# Nanobody substitutions against a Campylobacter Tram-like protein

The target was a Tram-like protein from Campylobacter.

Target sequence: MIKILEQTIKALKLNLKPYDLSMLTRKKSYICAKDQNNILFMYTGKTKFLMKDALFLENLAQQININNKYFFSMASLCSKAKNHLEMKGFNIYVAL

Starting nanobody, numbered sequentially rather than by an antibody scheme: EVQLVESGGRLVRTGGSLRLSCAASGFTVDDATMGWFRQAPGKEREVVAAIYAFIGYTWHADFVKGRFTISRDNAKNTVYLQMNSLKPEDTAVYYCAAREFVSRSNGPWYWGQGTQVTVSS

Every structure and every effect on binding below came from a computer prediction of the complex, and none was measured.

## Round 1: I55L

Ile55, in the binder's CDR2, rested against Ile4 on a target helix. With leucine there, computed binding went up, and this variant became the incumbent.

Leu55 kept the Ile4 contact. Nearby, binder Tyr57 traded target Lys46 for Ile4, and binder Tyr52 picked up target Ala95. Moving the side-chain branch may have let the loop settle differently against this nonpolar surface.

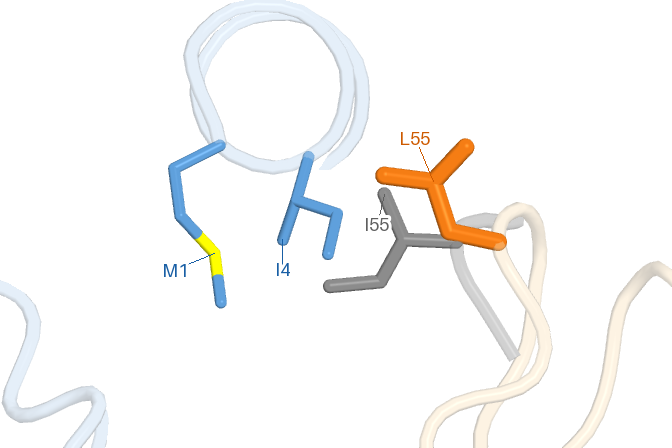
I55L beside target Met1 and Ile4, with the old side chain in gray, the new one in orange and target residues in blue. Here and below, any dashes link polar atoms that lie close in one sampled model; a bond that most other predictions lack is treated as absent in the text.

## Round 2: F101S+S103K

In CDR3, Phe101 lay against target Ile4, Phe72 and Ala95, while Ser103 shared a backbone-to-backbone hydrogen bond with target Val94. The double substitution scored far below the incumbent.

No reliable binding arrangement emerged. Serine would leave much of that hydrophobic patch uncovered, and lysine might crowd the backbone pairing, but their effects could not be separated.

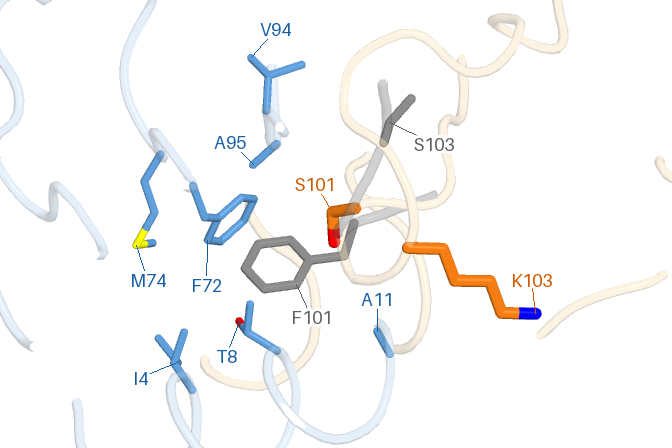
F101S+S103K laid onto the earlier design's pose, near target Ile4, Phe72, Val94 and Ala95.

## Round 3: F101I

This time Phe101 alone changed, replacing the ring that met target Ile4, Phe72 and Ala95 with a branched aliphatic group. The variant was predicted to bind far worse.

The nanobody could not be placed with confidence. Hydrophobicity alone was apparently insufficient, and the patch probably suited the reach and flat face of phenylalanine.

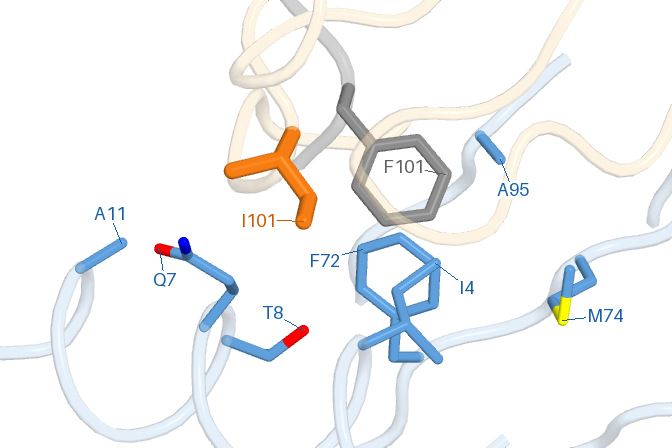
F101I among target residues including Ile4, Phe72 and Ala95.

## Round 4: Y52R+F101P+S105R

Tyr52 in CDR2 hydrogen-bonded to the backbone of target Met74 and touched Met74 and Ala95. In CDR3, Phe101 covered its hydrophobic patch, and Ser105 met target Lys82 and Val94. Computed binding fell sharply when all three were replaced.

The complex was too uncertain to assign contacts. Loss of the aromatic rings, proline's restriction of the backbone and a positive charge near target Lys82 could each have contributed.

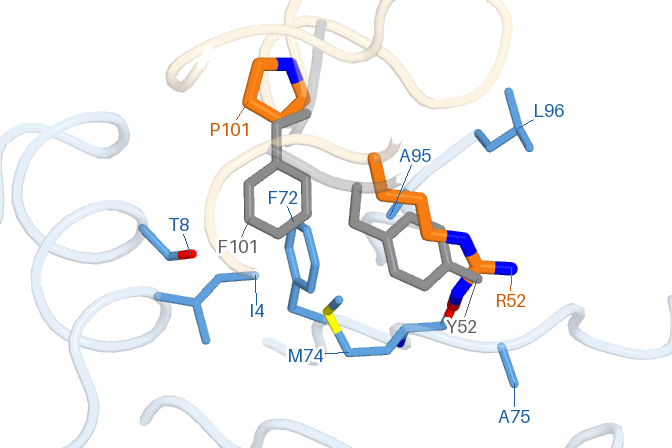
Y52R and F101P, with target Ile4, Phe72, Met74 and Ala95.

## Round 5: Y57L+V102T

Tyr57 in CDR2 leaned on target Met1 and Ile4. Val102 in CDR3 nestled between the target's helix (Thr8, Ala11, Leu12) and strands (Phe72, Tyr93). The calculation strongly disfavored this pair of substitutions.

No dependable pose was found. Threonine is about the size of valine but would put a hydroxyl into a mostly nonpolar pocket. That was a plausible cost, as was losing the Tyr57 ring.

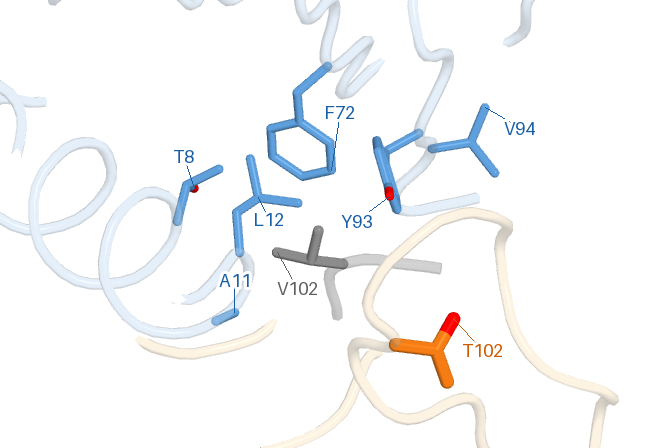
V102T laid onto the earlier design's pose, amid target Thr8, Ala11, Leu12, Phe72 and Tyr93.

## Round 6: W59R

Trp59 in CDR2 lay against Leu96, the last residue of the target sequence. With arginine in its place, the modelled interaction got much weaker.

Arg59 contacted target Lys46 instead. Exchanging a broad hydrophobic contact for one between positively charged residues likely explained the drop.

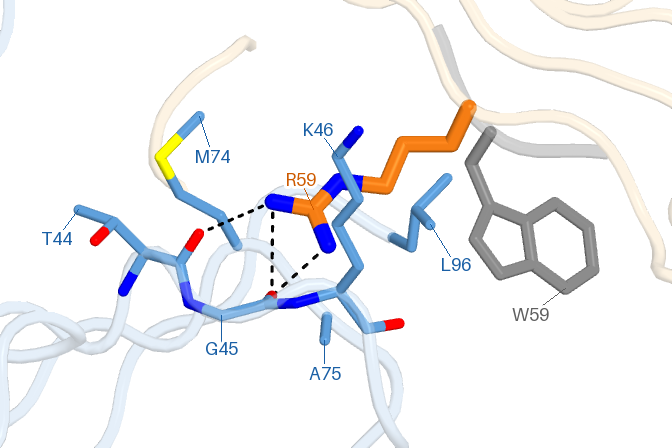
W59R near target Lys46, Met74 and Leu96.

## Round 7: S103M

Binder Ser103, whose backbone paired with that of target Val94, became methionine. The result scored far below the incumbent.

Its placement on the target was unresolved. Methionine can make the same backbone hydrogen bond, so the earlier contact did not explain this by itself. A small side chain may have been needed for CDR3 to take the shape that met the strand.

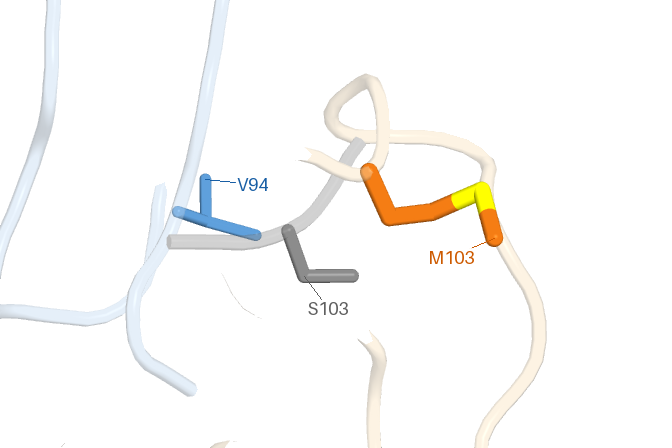
S103M next to target Val94.

## Round 8: F54E+S105W

Phe54 in CDR2 had no consistent target contact in the incumbent, and Ser105 in CDR3 touched target Lys82 and Val94. The modelled interaction got stronger, and both substitutions were carried forward.

Trp105 spread across target Leu77, Ser79 and Lys82, while Glu54 only grazed target Gln7. Binder Tyr57 also gained target Met74, and binder Phe101 gained target Gln7. The indole's broad footprint offered a likely explanation, although replacing an underused hydrophobic ring with glutamate may also have helped.

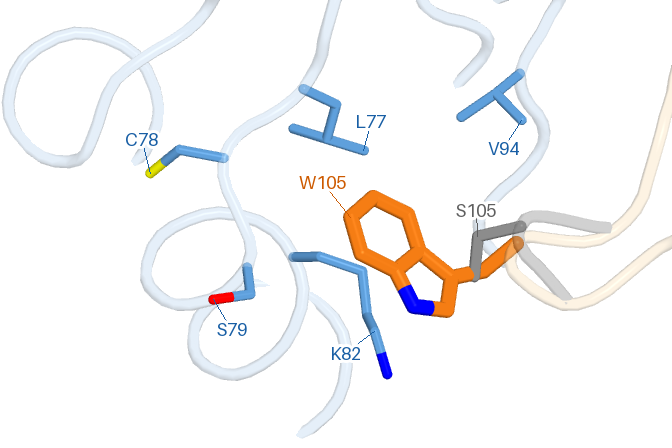
S105W with target Leu77, Cys78, Ser79, Lys82 and Val94.

## Round 9: V102S

Binder Val102 filled the pocket formed by target Thr8, Ala11, Leu12, Phe72 and Tyr93. Changing it to serine sent computed binding steeply down.

There was no trustworthy complex to inspect. Still, this single substitution showed that the position mattered on its own, probably because serine was too small and polar to fill the space between helix and strands.

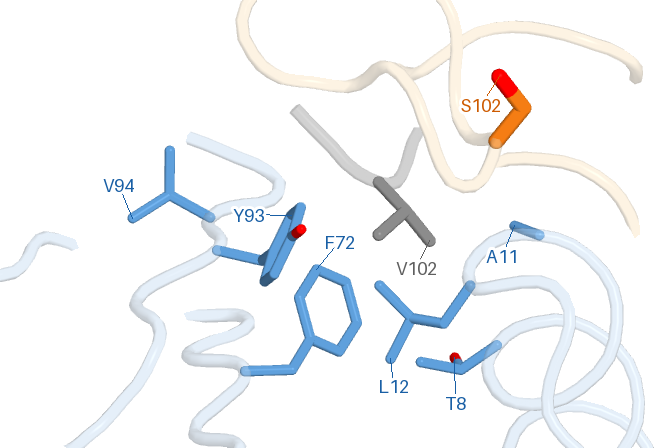
V102S laid onto the earlier design's pose, with target Thr8, Ala11, Leu12, Phe72 and Tyr93.

## Round 10: F101S+V102Y

Binder Phe101 now touched target Ile4, Gln7, Phe72 and Ala95, with Val102 in the adjoining pocket. These substitutions effectively moved the aromatic ring one position along CDR3. The variant was heavily disfavored by the calculation.

The binding geometry remained uncertain. Tyrosine may have been too bulky for the valine's pocket, though removing Phe101 could have been enough alone.

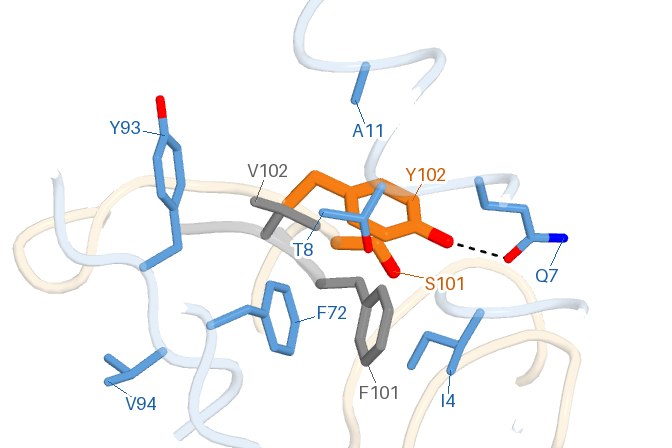
F101S+V102Y near target Ile4, Thr8, Ala11, Phe72 and Tyr93.

## Round 11: Y57V+F101S+R104K

Binder Tyr57 contacted target Met1, Ile4 and Met74 and hydrogen-bonded to the Met1 backbone. In CDR3, Phe101 occupied its usual patch, and Arg104 lay along target Tyr93 and hydrogen-bonded to it. Predicted binding was far worse with the three substitutions.

No convincing complex formed in the prediction. The lost rings were reasonable suspects, so this round said little about whether lysine could replace Arg104.

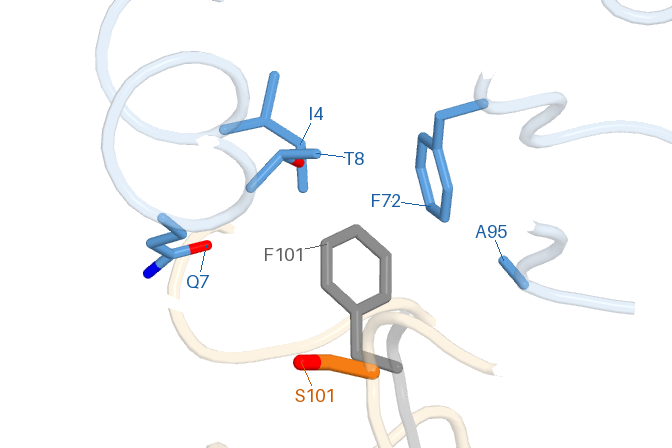
F101S with target Ile4, Gln7, Thr8, Phe72 and Ala95.

## Round 12: D30G+A32Y+L55I

Asp30 and Ala32 in CDR1 made no persistent target contact, while Leu55 in CDR2 by now rested on target Lys3. This combination scored above the incumbent and replaced it.

The backbones of binder Gly30 and Glu54 both gained hydrogen bonds to target Gln7, and the restored Ile55 met target Ile4. Tyr32 found no steady partner, and binder Tyr57 lost its bond to the target Met1 backbone. Glycine's flexibility may have helped CDR1 approach the helix, but no substitution was isolated. Given round 1, any preference between leucine and isoleucine at position 55 may have depended on its neighbours.

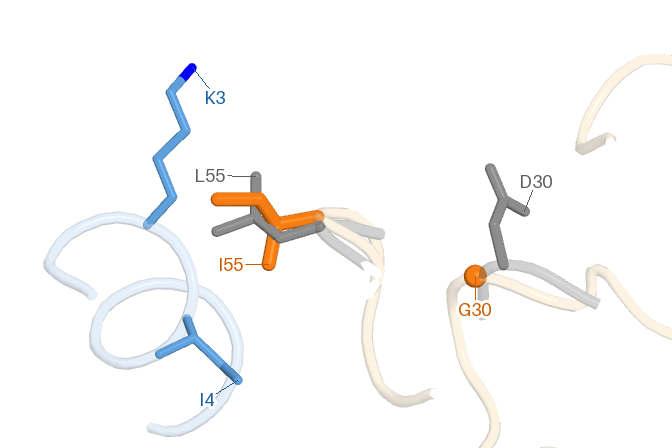
L55I and D30G, shown with target Lys3 and Ile4.

## Round 13: Y52H

Binder Tyr52 sat against target Met74 and hydrogen-bonded to its backbone. Computed binding went down with histidine.

His52 merely brushed target Gln7, and binder Gly30, Glu54 and Phe101 lost interactions with that residue. New contacts appeared (binder Ala50 with target Leu96, binder Phe101 with target Met74, and a hydrogen bond from binder Tyr57 to the target Gly45 backbone) but did not compensate. The shorter ring probably could not reach the Met74 backbone, letting the interface shift.

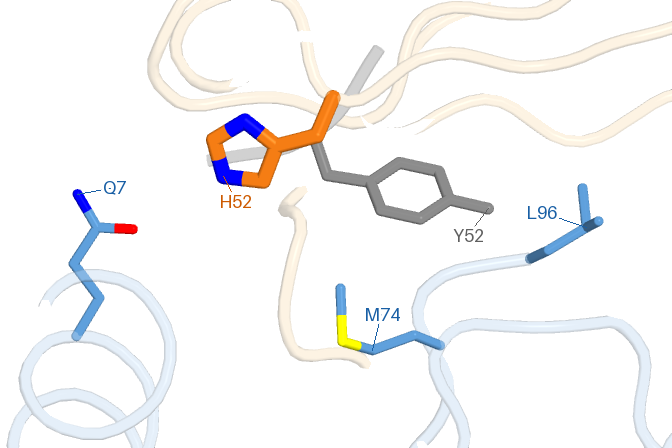
Y52H with target Gln7, Met74 and Leu96.

## Round 14: Y57A

In the incumbent, Tyr57 bridged target Met1, Ile4 and Met74 and hydrogen-bonded to the target Thr44 backbone. Trimming it to alanine made the modelled interaction much weaker.

Ala57 held no lasting contact. Hydrogen bonds also disappeared between binder Gly30 and Glu54 and target Gln7, and between binder Thr33 and target Ala95, although binder Trp105 gained one to the target Leu77 backbone. The tyrosine therefore seemed to help position both CDR1 and CDR2.

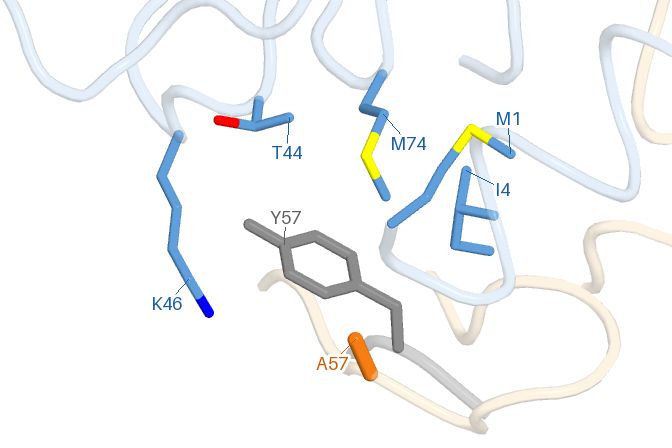
Y57A near target Met1, Ile4, Thr44, Lys46 and Met74.

## Round 15: Y52V+Y57E+S103I

Binder Tyr52 and Tyr57 both touched target Met74 and bonded to the target's backbone, while Ser103 paired with target Val94. Replacing all three was strongly disfavored by the calculation.

The prediction did not settle on a credible pose. Each position had already proved sensitive alone, so the losses may have compounded.

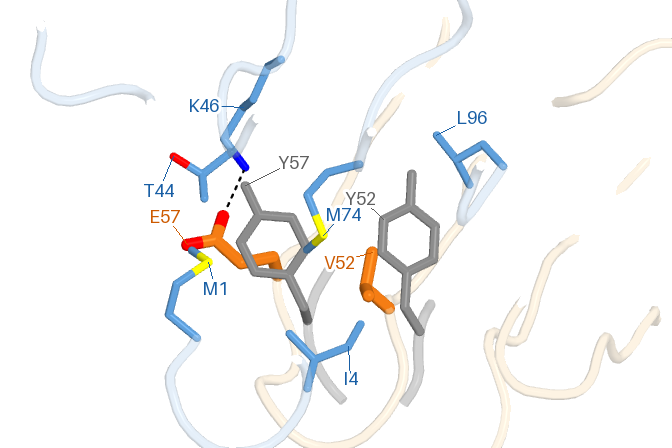
Y57E and Y52V with target Met1, Ile4, Thr44 and Met74.

## Round 16: R99F

Arg99, near the start of CDR3, only skimmed target Val94, Ala95 and Leu96. The phenylalanine variant was predicted to bind far worse.

It could not be positioned reliably, and such light contacts did not account for so large an effect. Arginine may have supported the shape of CDR3 or complemented the negative charge at the end of the target chain.

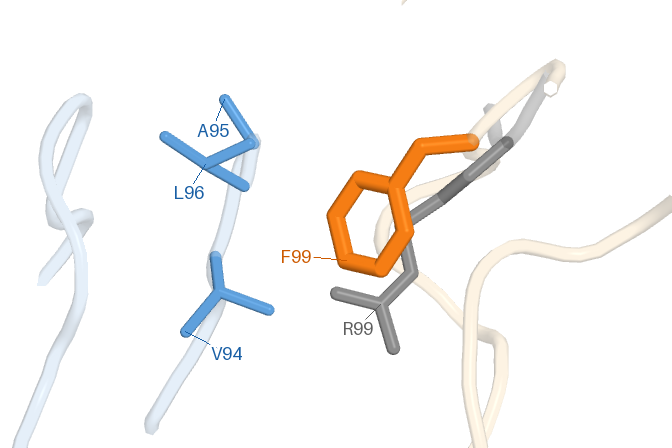
R99F laid onto the earlier design's pose, beside target Val94, Ala95 and Leu96.

## Round 17: Y57T+W105M+W109D

Binder Tyr57 lay over target Met1, Ile4 and Met74. In CDR3, Trp105 covered target Leu77, Ser79 and Lys82, and Trp109 met target Leu96. Computed binding dropped a long way with these substitutions.

New contacts could not be assigned with confidence. Losing so much aromatic surface, while putting aspartate beside a leucine, probably weakened several parts of the modelled interface at once.

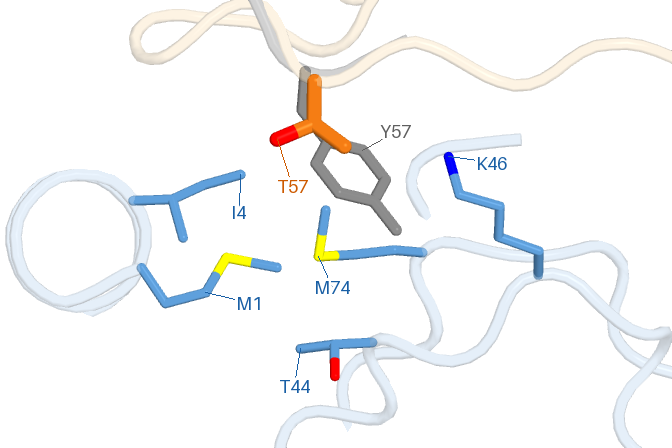
Y57T laid onto the earlier design's pose, near target Met1, Ile4, Thr44 and Met74.

## Round 18: Y52W+Y57T

Binder Tyr52 and Tyr57 combined ring contacts with hydrogen bonds to the target backbone, at Met74 and Thr44 respectively. The variant scored far below the incumbent.

Trp52 still touched target Met74 but lacked the hydrogen bond, and Thr57 scarcely reached target Ile4 and Met74. Both positions seemed to suit tyrosine's pairing of a ring with a hydroxyl, although the cost of tryptophan alone remained unknown.

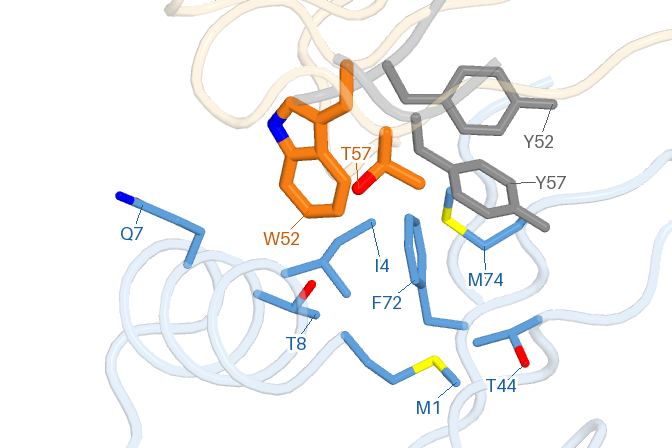
Y52W+Y57T among target residues including Met1, Ile4, Thr44 and Met74.

## Round 19: A53I

Ala53 in CDR2 made only glancing contact with target Ile4 and Gln7. With isoleucine, the modelled interaction became much weaker.

Ile53 had no stable target contact, and neighbouring Glu54 lost its backbone hydrogen bond to target Gln7. The larger, branched side chain may have distorted the loop or displaced it from the helix.

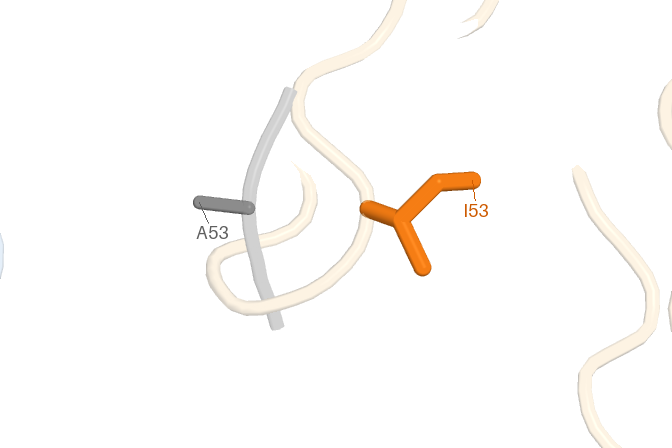
A53I with the old binder laid onto the new pose and no target residue close enough to be drawn.

## The best design and what the predictions favored

The round 12 design was best overall and was predicted to bind far better than the start. It carried D30G+A32Y+F54E+S105W, with position 55 back at isoleucine.

Final sequence: EVQLVESGGRLVRTGGSLRLSCAASGFTVGDYTMGWFRQAPGKEREVVAAIYAEIGYTWHADFVKGRFTISRDNAKNTVYLQMNSLKPEDTAVYYCAAREFVSRWNGPWYWGQGTQVTVSS

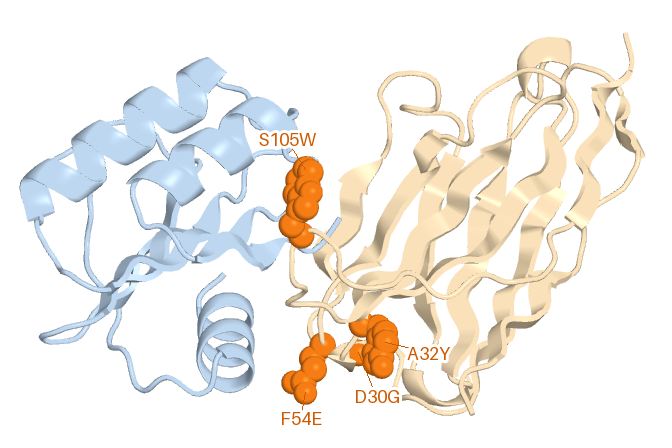
The whole final complex, with the target in pale blue, the binder in pale orange and side chains that differ from the start as orange spheres.

In CDR3, the predictions favored a closely fitted hydrophobic centre: aromatic Phe101 over target Ile4, Phe72 and Ala95, and compact, nonpolar Val102 between helix and strands. They also favored small Ser103 at the backbone pairing with target Val94, and arginine at 99. In the best design, Arg104 met target Tyr93, Trp109 met target Leu96 and Trp105 covered target Leu77, Ser79 and Lys82, though none of these was tested alone.

In CDR2, the calculation preferred tyrosines at 52 and 57 for packing and hydrogen bonds to the target backbone, small Ala53, and Trp59 against target Leu96. Position 55 accommodated isoleucine or leucine. Gly30 in CDR1 and Glu54 offered backbone hydrogen bonds to target Gln7, but each arrived alongside other substitutions.

The predictions argued against shrinking the binder's rings at 52, 57 or 101, making 102 polar, adding bulk at 53 or 103, putting a positive charge at 59, or assuming that a lightly contacting residue such as Arg99 was free to change.